Student: A methionine on one of the target's strands sits among several side chains of the starting nanobody. The target is the YcgL domain-containing protein ENI98_03770, from a Gammaproteobacteria bacterium.

Target sequence: MMKIFNCSVYKSTRKMDTYLFVPLNTELENLPSALLETLGKLEHVMDLTLSEEKKLARNNSRKVIQSLKTEGYYLQLPALSQPIVP

Starting nanobody: QVQLVESGGGSVQAGGSLRLSCAASGSLDDMNILGWFRQAPGKEREGVAALIRSLDATYYANSVKGRFTVSLDNAKNTVYLQMNSLKPEDTALYYCAADRSSNLDLIVRADLAYWGQGTQVTVSA

Computed backbone of the complex, before any changes:
Amino acid sequence: MMKIFNCSVYKSTRKMDTYLFVPLNTELENLPSALLETLGKLEHVMDLTLSEEKKLARNNSRKVIQSLKTEGYYLQLPALSQPIVP
Amino acid sequence: QVQLVESGGGSVQAGGSLRLSCAASGSLDDMNILGWFRQAPGKEREGVAALIRSLDATYYANSVKGRFTVSLDNAKNTVYLQMNSLKPEDTALYYCAADRSSNLDLIVRADLAYWGQGTQVTVSA
Repeated sequence: MMKIFNCSVYKSTRKMDTYLFVPLNTELENLPSALLETLGKLEHVMDLTLSEEKKLARNNSRKVIQSLKTEGYYLQLPALSQPIVP
Repeated sequence: QVQLVESGGGSVQAGGSLRLSCAASGSLDDMNILGWFRQAPGKEREGVAALIRSLDATYYANSVKGRFTVSLDNAKNTVYLQMNSLKPEDTALYYCAADRSSNLDLIVRADLAYWGQGTQVTVSA
């Protein structure tokens, strides 16, 4: 049985190409204040369903889901920090 | 360079089902966002469903959630959209699109790099 994790994605208005993932229905005000100050105003982008089972040949969903479960958010930084895909 | 070709559109009565196919003429290995978009007469093009491969994630517009399913068959280099419980409001020209980027805004803005020609879906009451 596939396990899934539903989340909301917000975009930082202060940090270019920076996305904040939170569990669905998270109250953003409960996130660490330093994080919110760094990101500035947040705009909702979309809701996503993440799969714990690898289906799509790229292997980052487990990391994101683990962060959502343990920290209550996952911060995705701009493409420059992303690994080069072969 | 990738070319995308949609098929499977047609006319169906409300409550019916259709399966759209999007065959790629080049490799999809470099593509991160693979999805379906639609444009109804007089409306802006909107995202319907997408796969985000870097996150092993799926996106669905609220209007189609629970009724539509997007999937990828790597062996056939083909993206599918299974559309169930169709409503007249689903009537639109449906496009397949792809992008290498992890920029999720592209889905909301319908601003992906590669687009098919579209296939018409018409749902009568």

How should I read what follows?

Tutor: All structures and binding effects here are inferred by computation, not observed. Numbering runs sequentially along each chain, with no antibody scheme. That methionine is the target's Met46, contacted by the binder's CDR2 and CDR3 loops. Each mutant is built on, and compared with, the best design so far, the incumbent.

Student: What does p.Asn103Ser do in CDR3?

Tutor: It is predicted to be harmless, but no improvement. Asn103 hydrogen-bonds to the target's Tyr19, which the shorter serine only grazes. That bond seems dispensable, and the starting design stays.

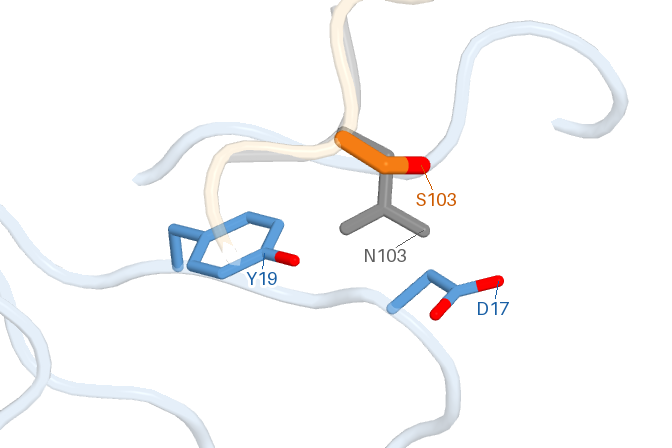
The p.Asn103Ser substitution beside target Asp17 and Tyr19, with the old side chain gray, the new one orange and target residues blue. Each close-up shows one of several predicted models, with close polar atoms joined by dashes; some don't hold up in repeat predictions, and the text doesn't count them.

Student: And p.Met31Tyr, in CDR1?

Tutor: The score is about level, so it is not kept. Methionine and tyrosine both merely brush the target's Arg58, suggesting that this position lies on the fringe.

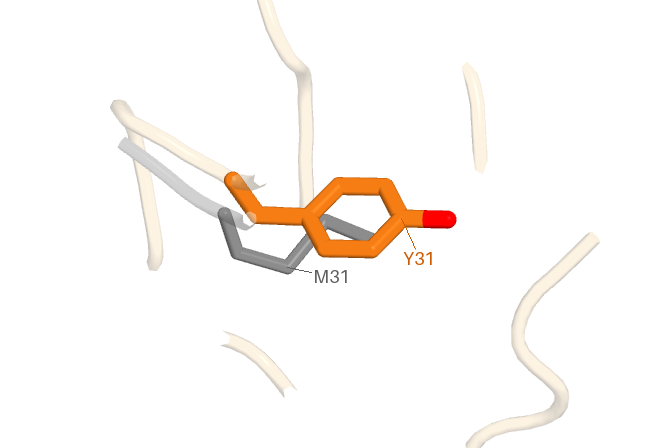
The p.Met31Tyr substitution, with no target residue near enough to draw.

Student: What about p.Asp105Asn in CDR3?

Tutor: It is predicted to destabilize the complex. Asp105 lies against the target's Lys11 and forms a salt bridge with it. Asparagine is similar in size but neutral, and makes only glancing contact with target Lys11, Tyr19 and Val45. The charge probably matters, and aspartate stays.

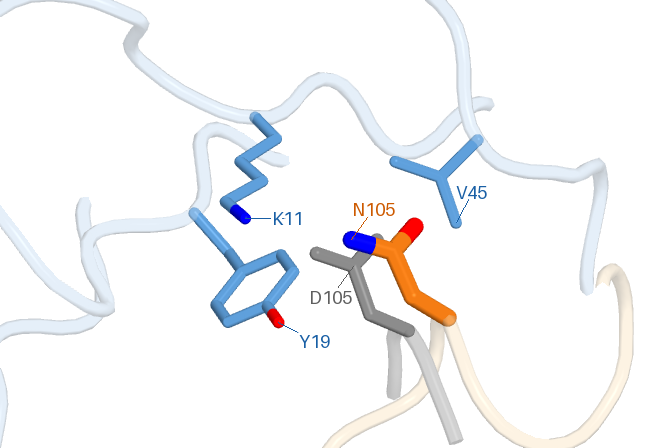
The p.Asp105Asn substitution with target Lys11, Tyr19 and Val45.

Student: Next door, p.Leu104Ile?

Tutor: Predicted binding hardly changes. Either isomer rests against the target's Val9 and Met46, a hydrophobic patch that seems to accept both shapes. A salt bridge appears between binder Lys65 and target Asp47 without evident benefit, and leucine remains.

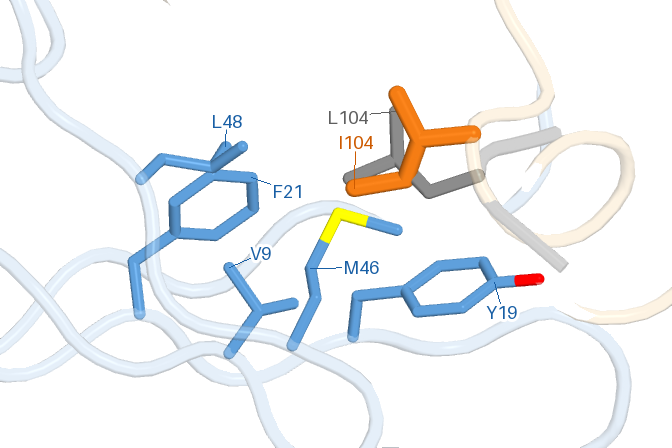
The p.Leu104Ile substitution among target Val9, Tyr19, Phe21, Met46 and Leu48.

Student: How does p.Ser102Asp fare in the same loop?

Tutor: It ties with the incumbent and is set aside. Both side chains scarcely reach the target's Gln76. Elsewhere, binder Asp30 gains a salt bridge to target Arg58, and binder Asp56 a hydrogen bond to target Asn59, with no net gain.

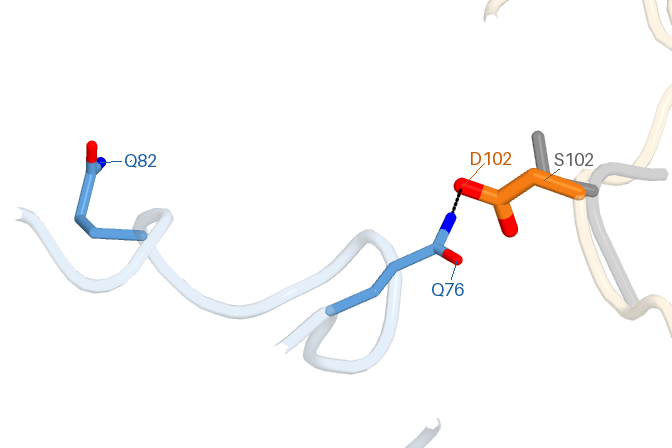
The p.Ser102Asp substitution near target Gln76 and Gln82.

Student: In CDR2, what happens with p.Tyr59Glu?

Tutor: That mutant is predicted to bind worse and is dropped. Tyr59 lies against the target's Met46. Glutamate keeps that contact and adds target Leu48, but a carboxylate is presumably a poor replacement for an aromatic ring on this nonpolar surface.

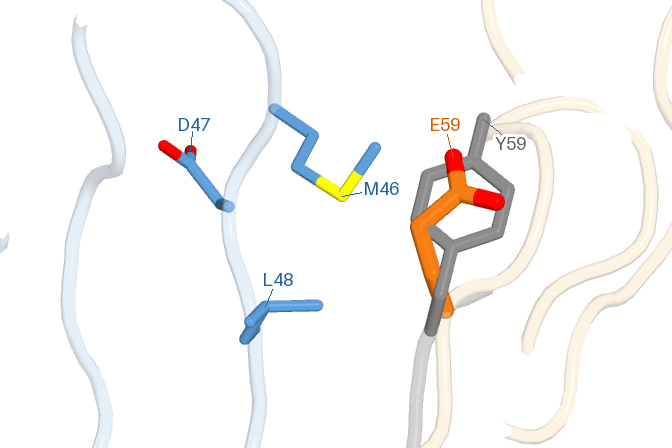
The p.Tyr59Glu substitution with target Met46, Asp47 and Leu48.

Student: And p.Asp56Ser, also in CDR2?

Tutor: It is predicted to stabilize the complex and becomes the incumbent. Aspartate pairs backbone to backbone with target Ser51, hydrogen-bonds to the target's Lys55 backbone, and leans on its Lys55 and Leu56. Serine gives up the Lys55 and Leu56 contacts but keeps the pairing, adding hydrogen bonds to target Ser51 and Asn59. Binder Arg53 stops packing against target Leu56. A small, neutral hydroxyl may suit this polar corner, near the target's acidic Glu53.

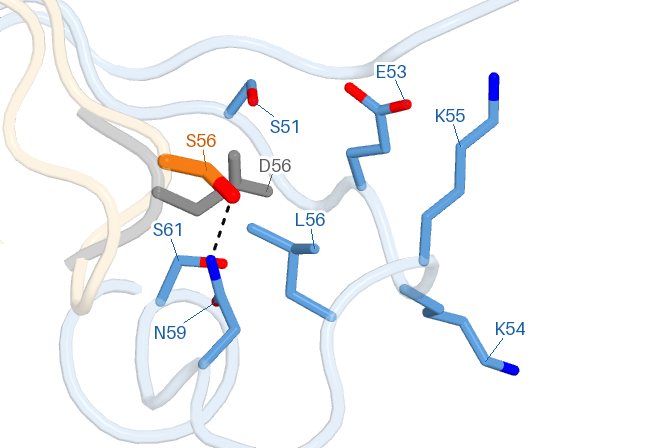
The p.Asp56Ser substitution with target Ser51, Glu53, Lys55, Leu56, Asn59 and their neighbours.

Student: What does p.Ser54Trp do in that loop?

Tutor: It is predicted to be neutral and is not adopted. Tryptophan preserves serine's backbone bond with target Asn60, and both packs against and hydrogen-bonds to target Gln76. Binder Asn32 gains a hydrogen bond to target Arg58, and binder Leu55 meets target Leu50. However, binder Thr58 loses its backbone bond with target Thr49, so gains and losses may cancel.

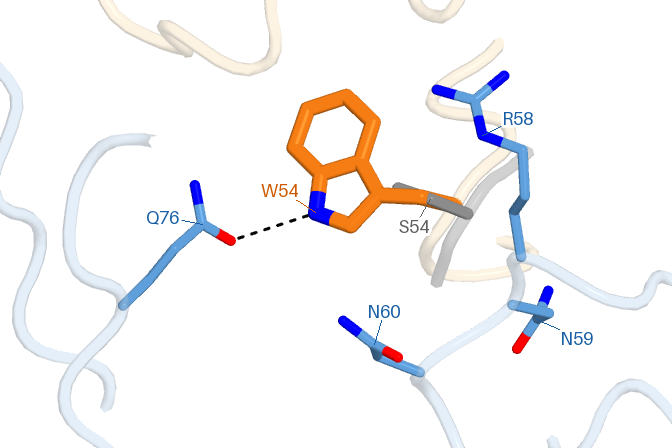
The p.Ser54Trp substitution with target Arg58, Asn59, Asn60 and Gln76.

Student: What about p.Ala57Leu, further along CDR2?

Tutor: It is inferior by the score, so alanine stays. Ala57 sits against target Leu48, whereas leucine reaches target Phe21, Leu50 and Ser61, and the binder shifts position. New backbone bonds form, but binder Ser56 loses its backbone pairing with target Ser51 and its bond to target Asn59. The extra bulk probably pushes the loop out of place.

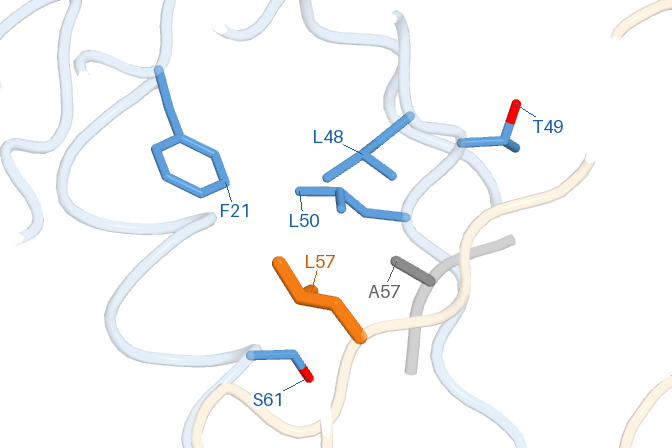
The p.Ala57Leu substitution among target Phe21, Leu48, Thr49, Leu50 and Ser61.

Student: And p.Ser56Ile?

Tutor: The substitution is predicted to be harmful. Isoleucine keeps the backbone bonds to target Ser51 and presses against target Glu53 and Ser61, but has no hydroxyl to bond with target Asn59. Nonpolar bulk seems a poor trade among these polar neighbours, and serine is retained.

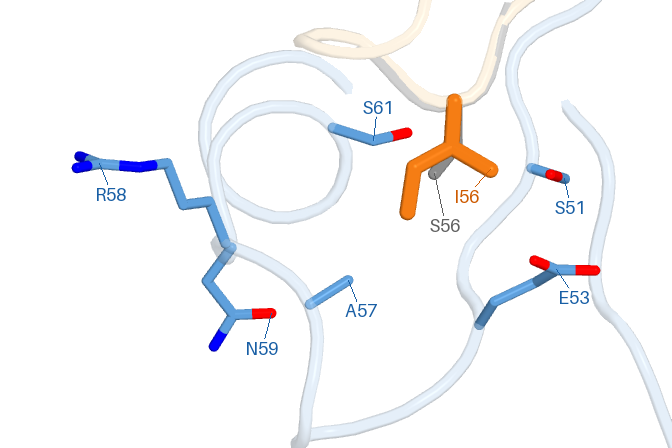
The p.Ser56Ile substitution with target Ser51, Glu53, Asn59, Ser61 and their neighbours.

Student: How does p.Ser54Tyr compare?

Tutor: It is predicted to bind better and takes over as incumbent, with Ser56 carried along. Tyrosine keeps the backbone bond with target Asn60 and adds packing and a hydrogen bond at target Gln76. Binder Leu55 gains target Leu50, while binder Thr58 loses its bond with target Thr49. Tryptophan does much the same, so the contacts do not explain tyrosine's advantage.

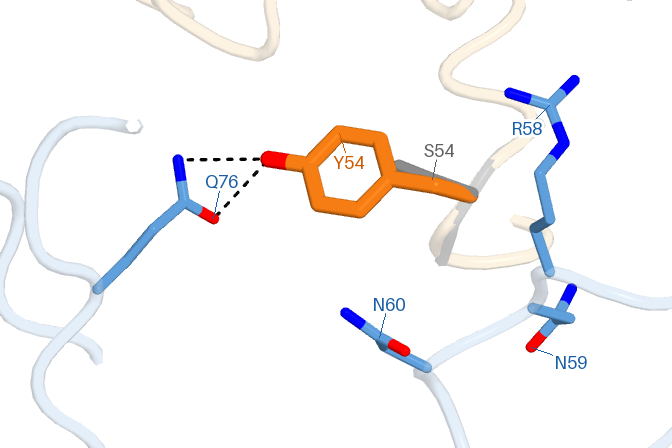
The p.Ser54Tyr substitution with target Arg58, Asn59, Asn60 and Gln76.

Student: What of p.Ile52Phe in CDR2?

Tutor: This mutant is superior by the score and becomes the incumbent. Isoleucine packs against target Leu48, while phenylalanine spans both Leu48 and Met46, plausibly covering more of the hydrophobic strand. The loop's other contacts change too. Binder Tyr54 leaves target Gln76 to lie against target Arg58 and bond through its backbone to target Asn59, and binder Ala57 replaces Leu55 against target Leu50.

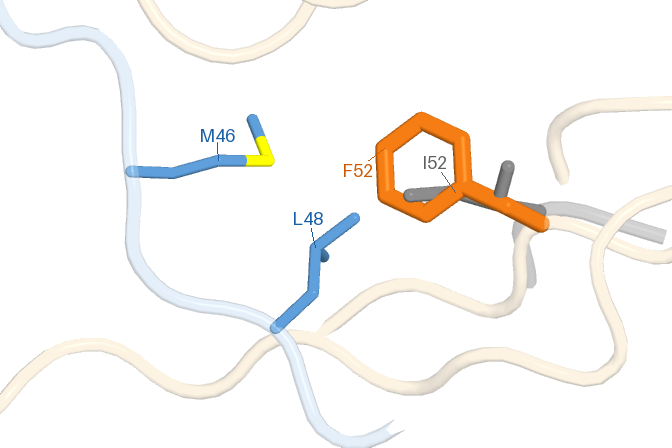
The p.Ile52Phe substitution with target Met46 and Leu48.

Student: Back in CDR3, p.Asn103Tyr?

Tutor: It is predicted to leave stability about the same, so asparagine remains. In this incumbent, Asn103 rests against target Asp17 and Tyr19, as does tyrosine. Binder Leu104 gains a backbone bond to target Tyr19 but loses target Met46, and binder Tyr54 loses its bond to target Asn59. Position 103 appears to tolerate small and large side chains.

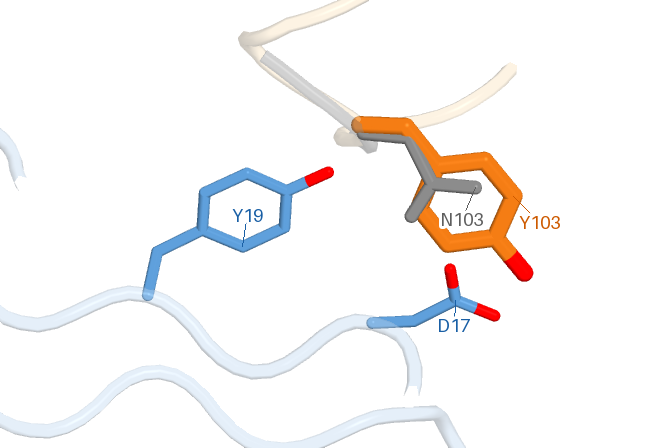
The p.Asn103Tyr substitution with target Asp17 and Tyr19.

Student: And p.Ser102Thr?

Tutor: It is predicted to be harmless, with no gain worth keeping. Ser102 now hydrogen-bonds to target Gln76 through its backbone, which threonine can do equally well.

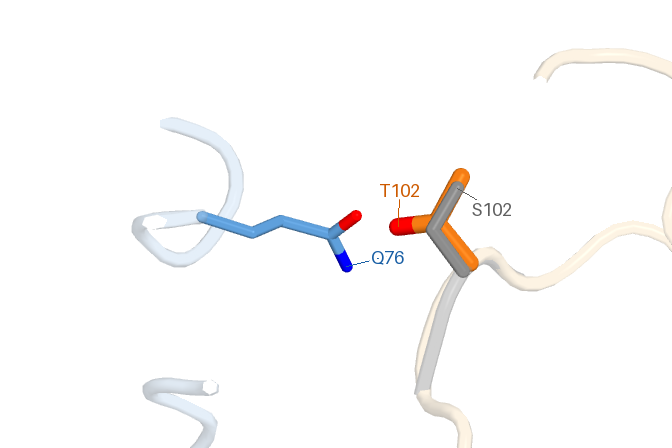
The p.Ser102Thr substitution with target Gln76.

Student: What does p.Asp30Trp do in CDR1?

Tutor: The score barely moves, and the incumbent stands. Aspartate only skims target Arg58, whereas tryptophan lies against it and against Pro83 and Val85 near the end of the target chain. That tail may be too mobile to reward the added contact.

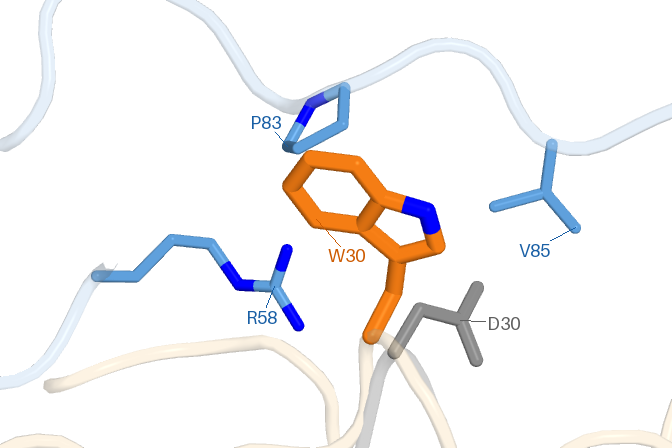
The p.Asp30Trp substitution with target Arg58, Pro83 and Val85.

Student: What about p.Tyr59Leu?

Tutor: It is predicted to bind far worse and is discarded. Like glutamate, leucine keeps target Met46 and adds Leu48. Elsewhere, binder Arg53 and Tyr54 lose backbone bonds to target Asn59, binder Ser102 loses its bond to target Gln76, and binder Arg53 approaches the like-charged target Arg58. Since both charged and nonpolar replacements fall short, tyrosine's ring may help seat the whole interface.

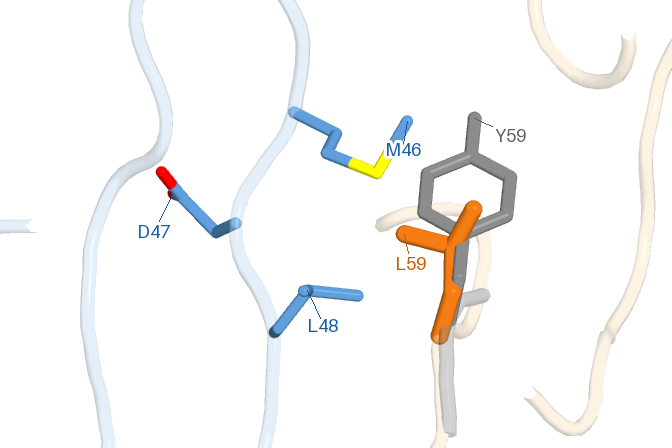
The p.Tyr59Leu substitution with target Met46, Asp47 and Leu48.

Student: And p.Ser56Asp, restoring the starting residue?

Tutor: It is predicted to destabilize the complex greatly. Both residues bond to the backbones of target Ser51 and Glu53. Aspartate adds a salt bridge to target Lys55 and another bond to Ser51, but loses serine's bond to target Asn59. Binder Arg53 and Tyr54 also let go of Asn59, and binder Asn103 leaves target Asp17. The salt bridge apparently cannot make up for these losses, so serine stays.

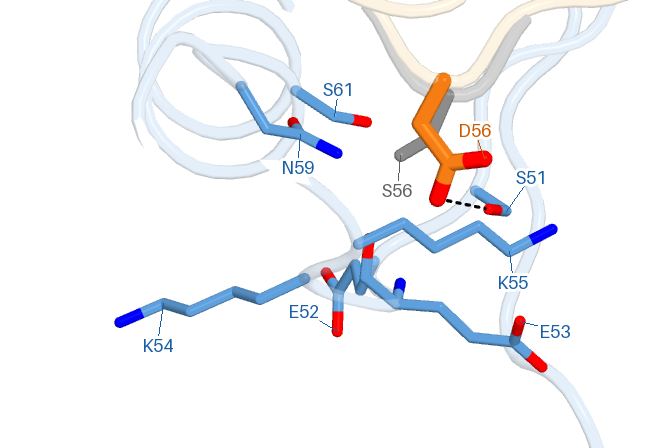
The p.Ser56Asp substitution with target Ser51, Glu53, Lys55, Asn59 and their neighbours.

Student: Which design is best overall?

Tutor: The one combining p.Asp56Ser, p.Ser54Tyr and p.Ile52Phe, all in CDR2. It is predicted to bind far better than the start, and its modelled interface is confident.

Final nanobody: QVQLVESGGGSVQAGGSLRLSCAASGSLDDMNILGWFRQAPGKEREGVAALFRYLSATYYANSVKGRFTVSLDNAKNTVYLQMNSLKPEDTALYYCAADRSSNLDLIVRADLAYWGQGTQVTVSA

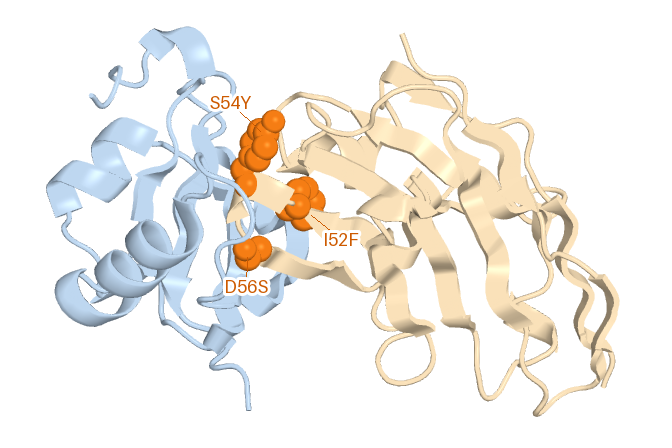
The final complex, with the target pale blue, the binder pale orange and side chains that differ from the start as orange spheres.

Student: So what does this target want from a binder?

Tutor: The predictions favor covering its hydrophobic patch at Phe21, Met46 and Leu48, with aromatic binder residues at 52 and 59 and leucine or isoleucine at 104. They favor CDR2 backbone pairing with target Thr49, Ser51 and Asn60, along with a small alanine at binder 57, a serine at 56 bonding to target Asn59, and a tyrosine at 54 against target Arg58. Binder 105 does better as an acid facing target Lys11.

They disfavor bulk at binder 57, an acidic or nonpolar side chain at 56, and losing the ring at 59 or the charge at 105. The substitutions tried at binder 30, 31, 102 and 103 make little predicted difference, and added contacts alone do not reliably help.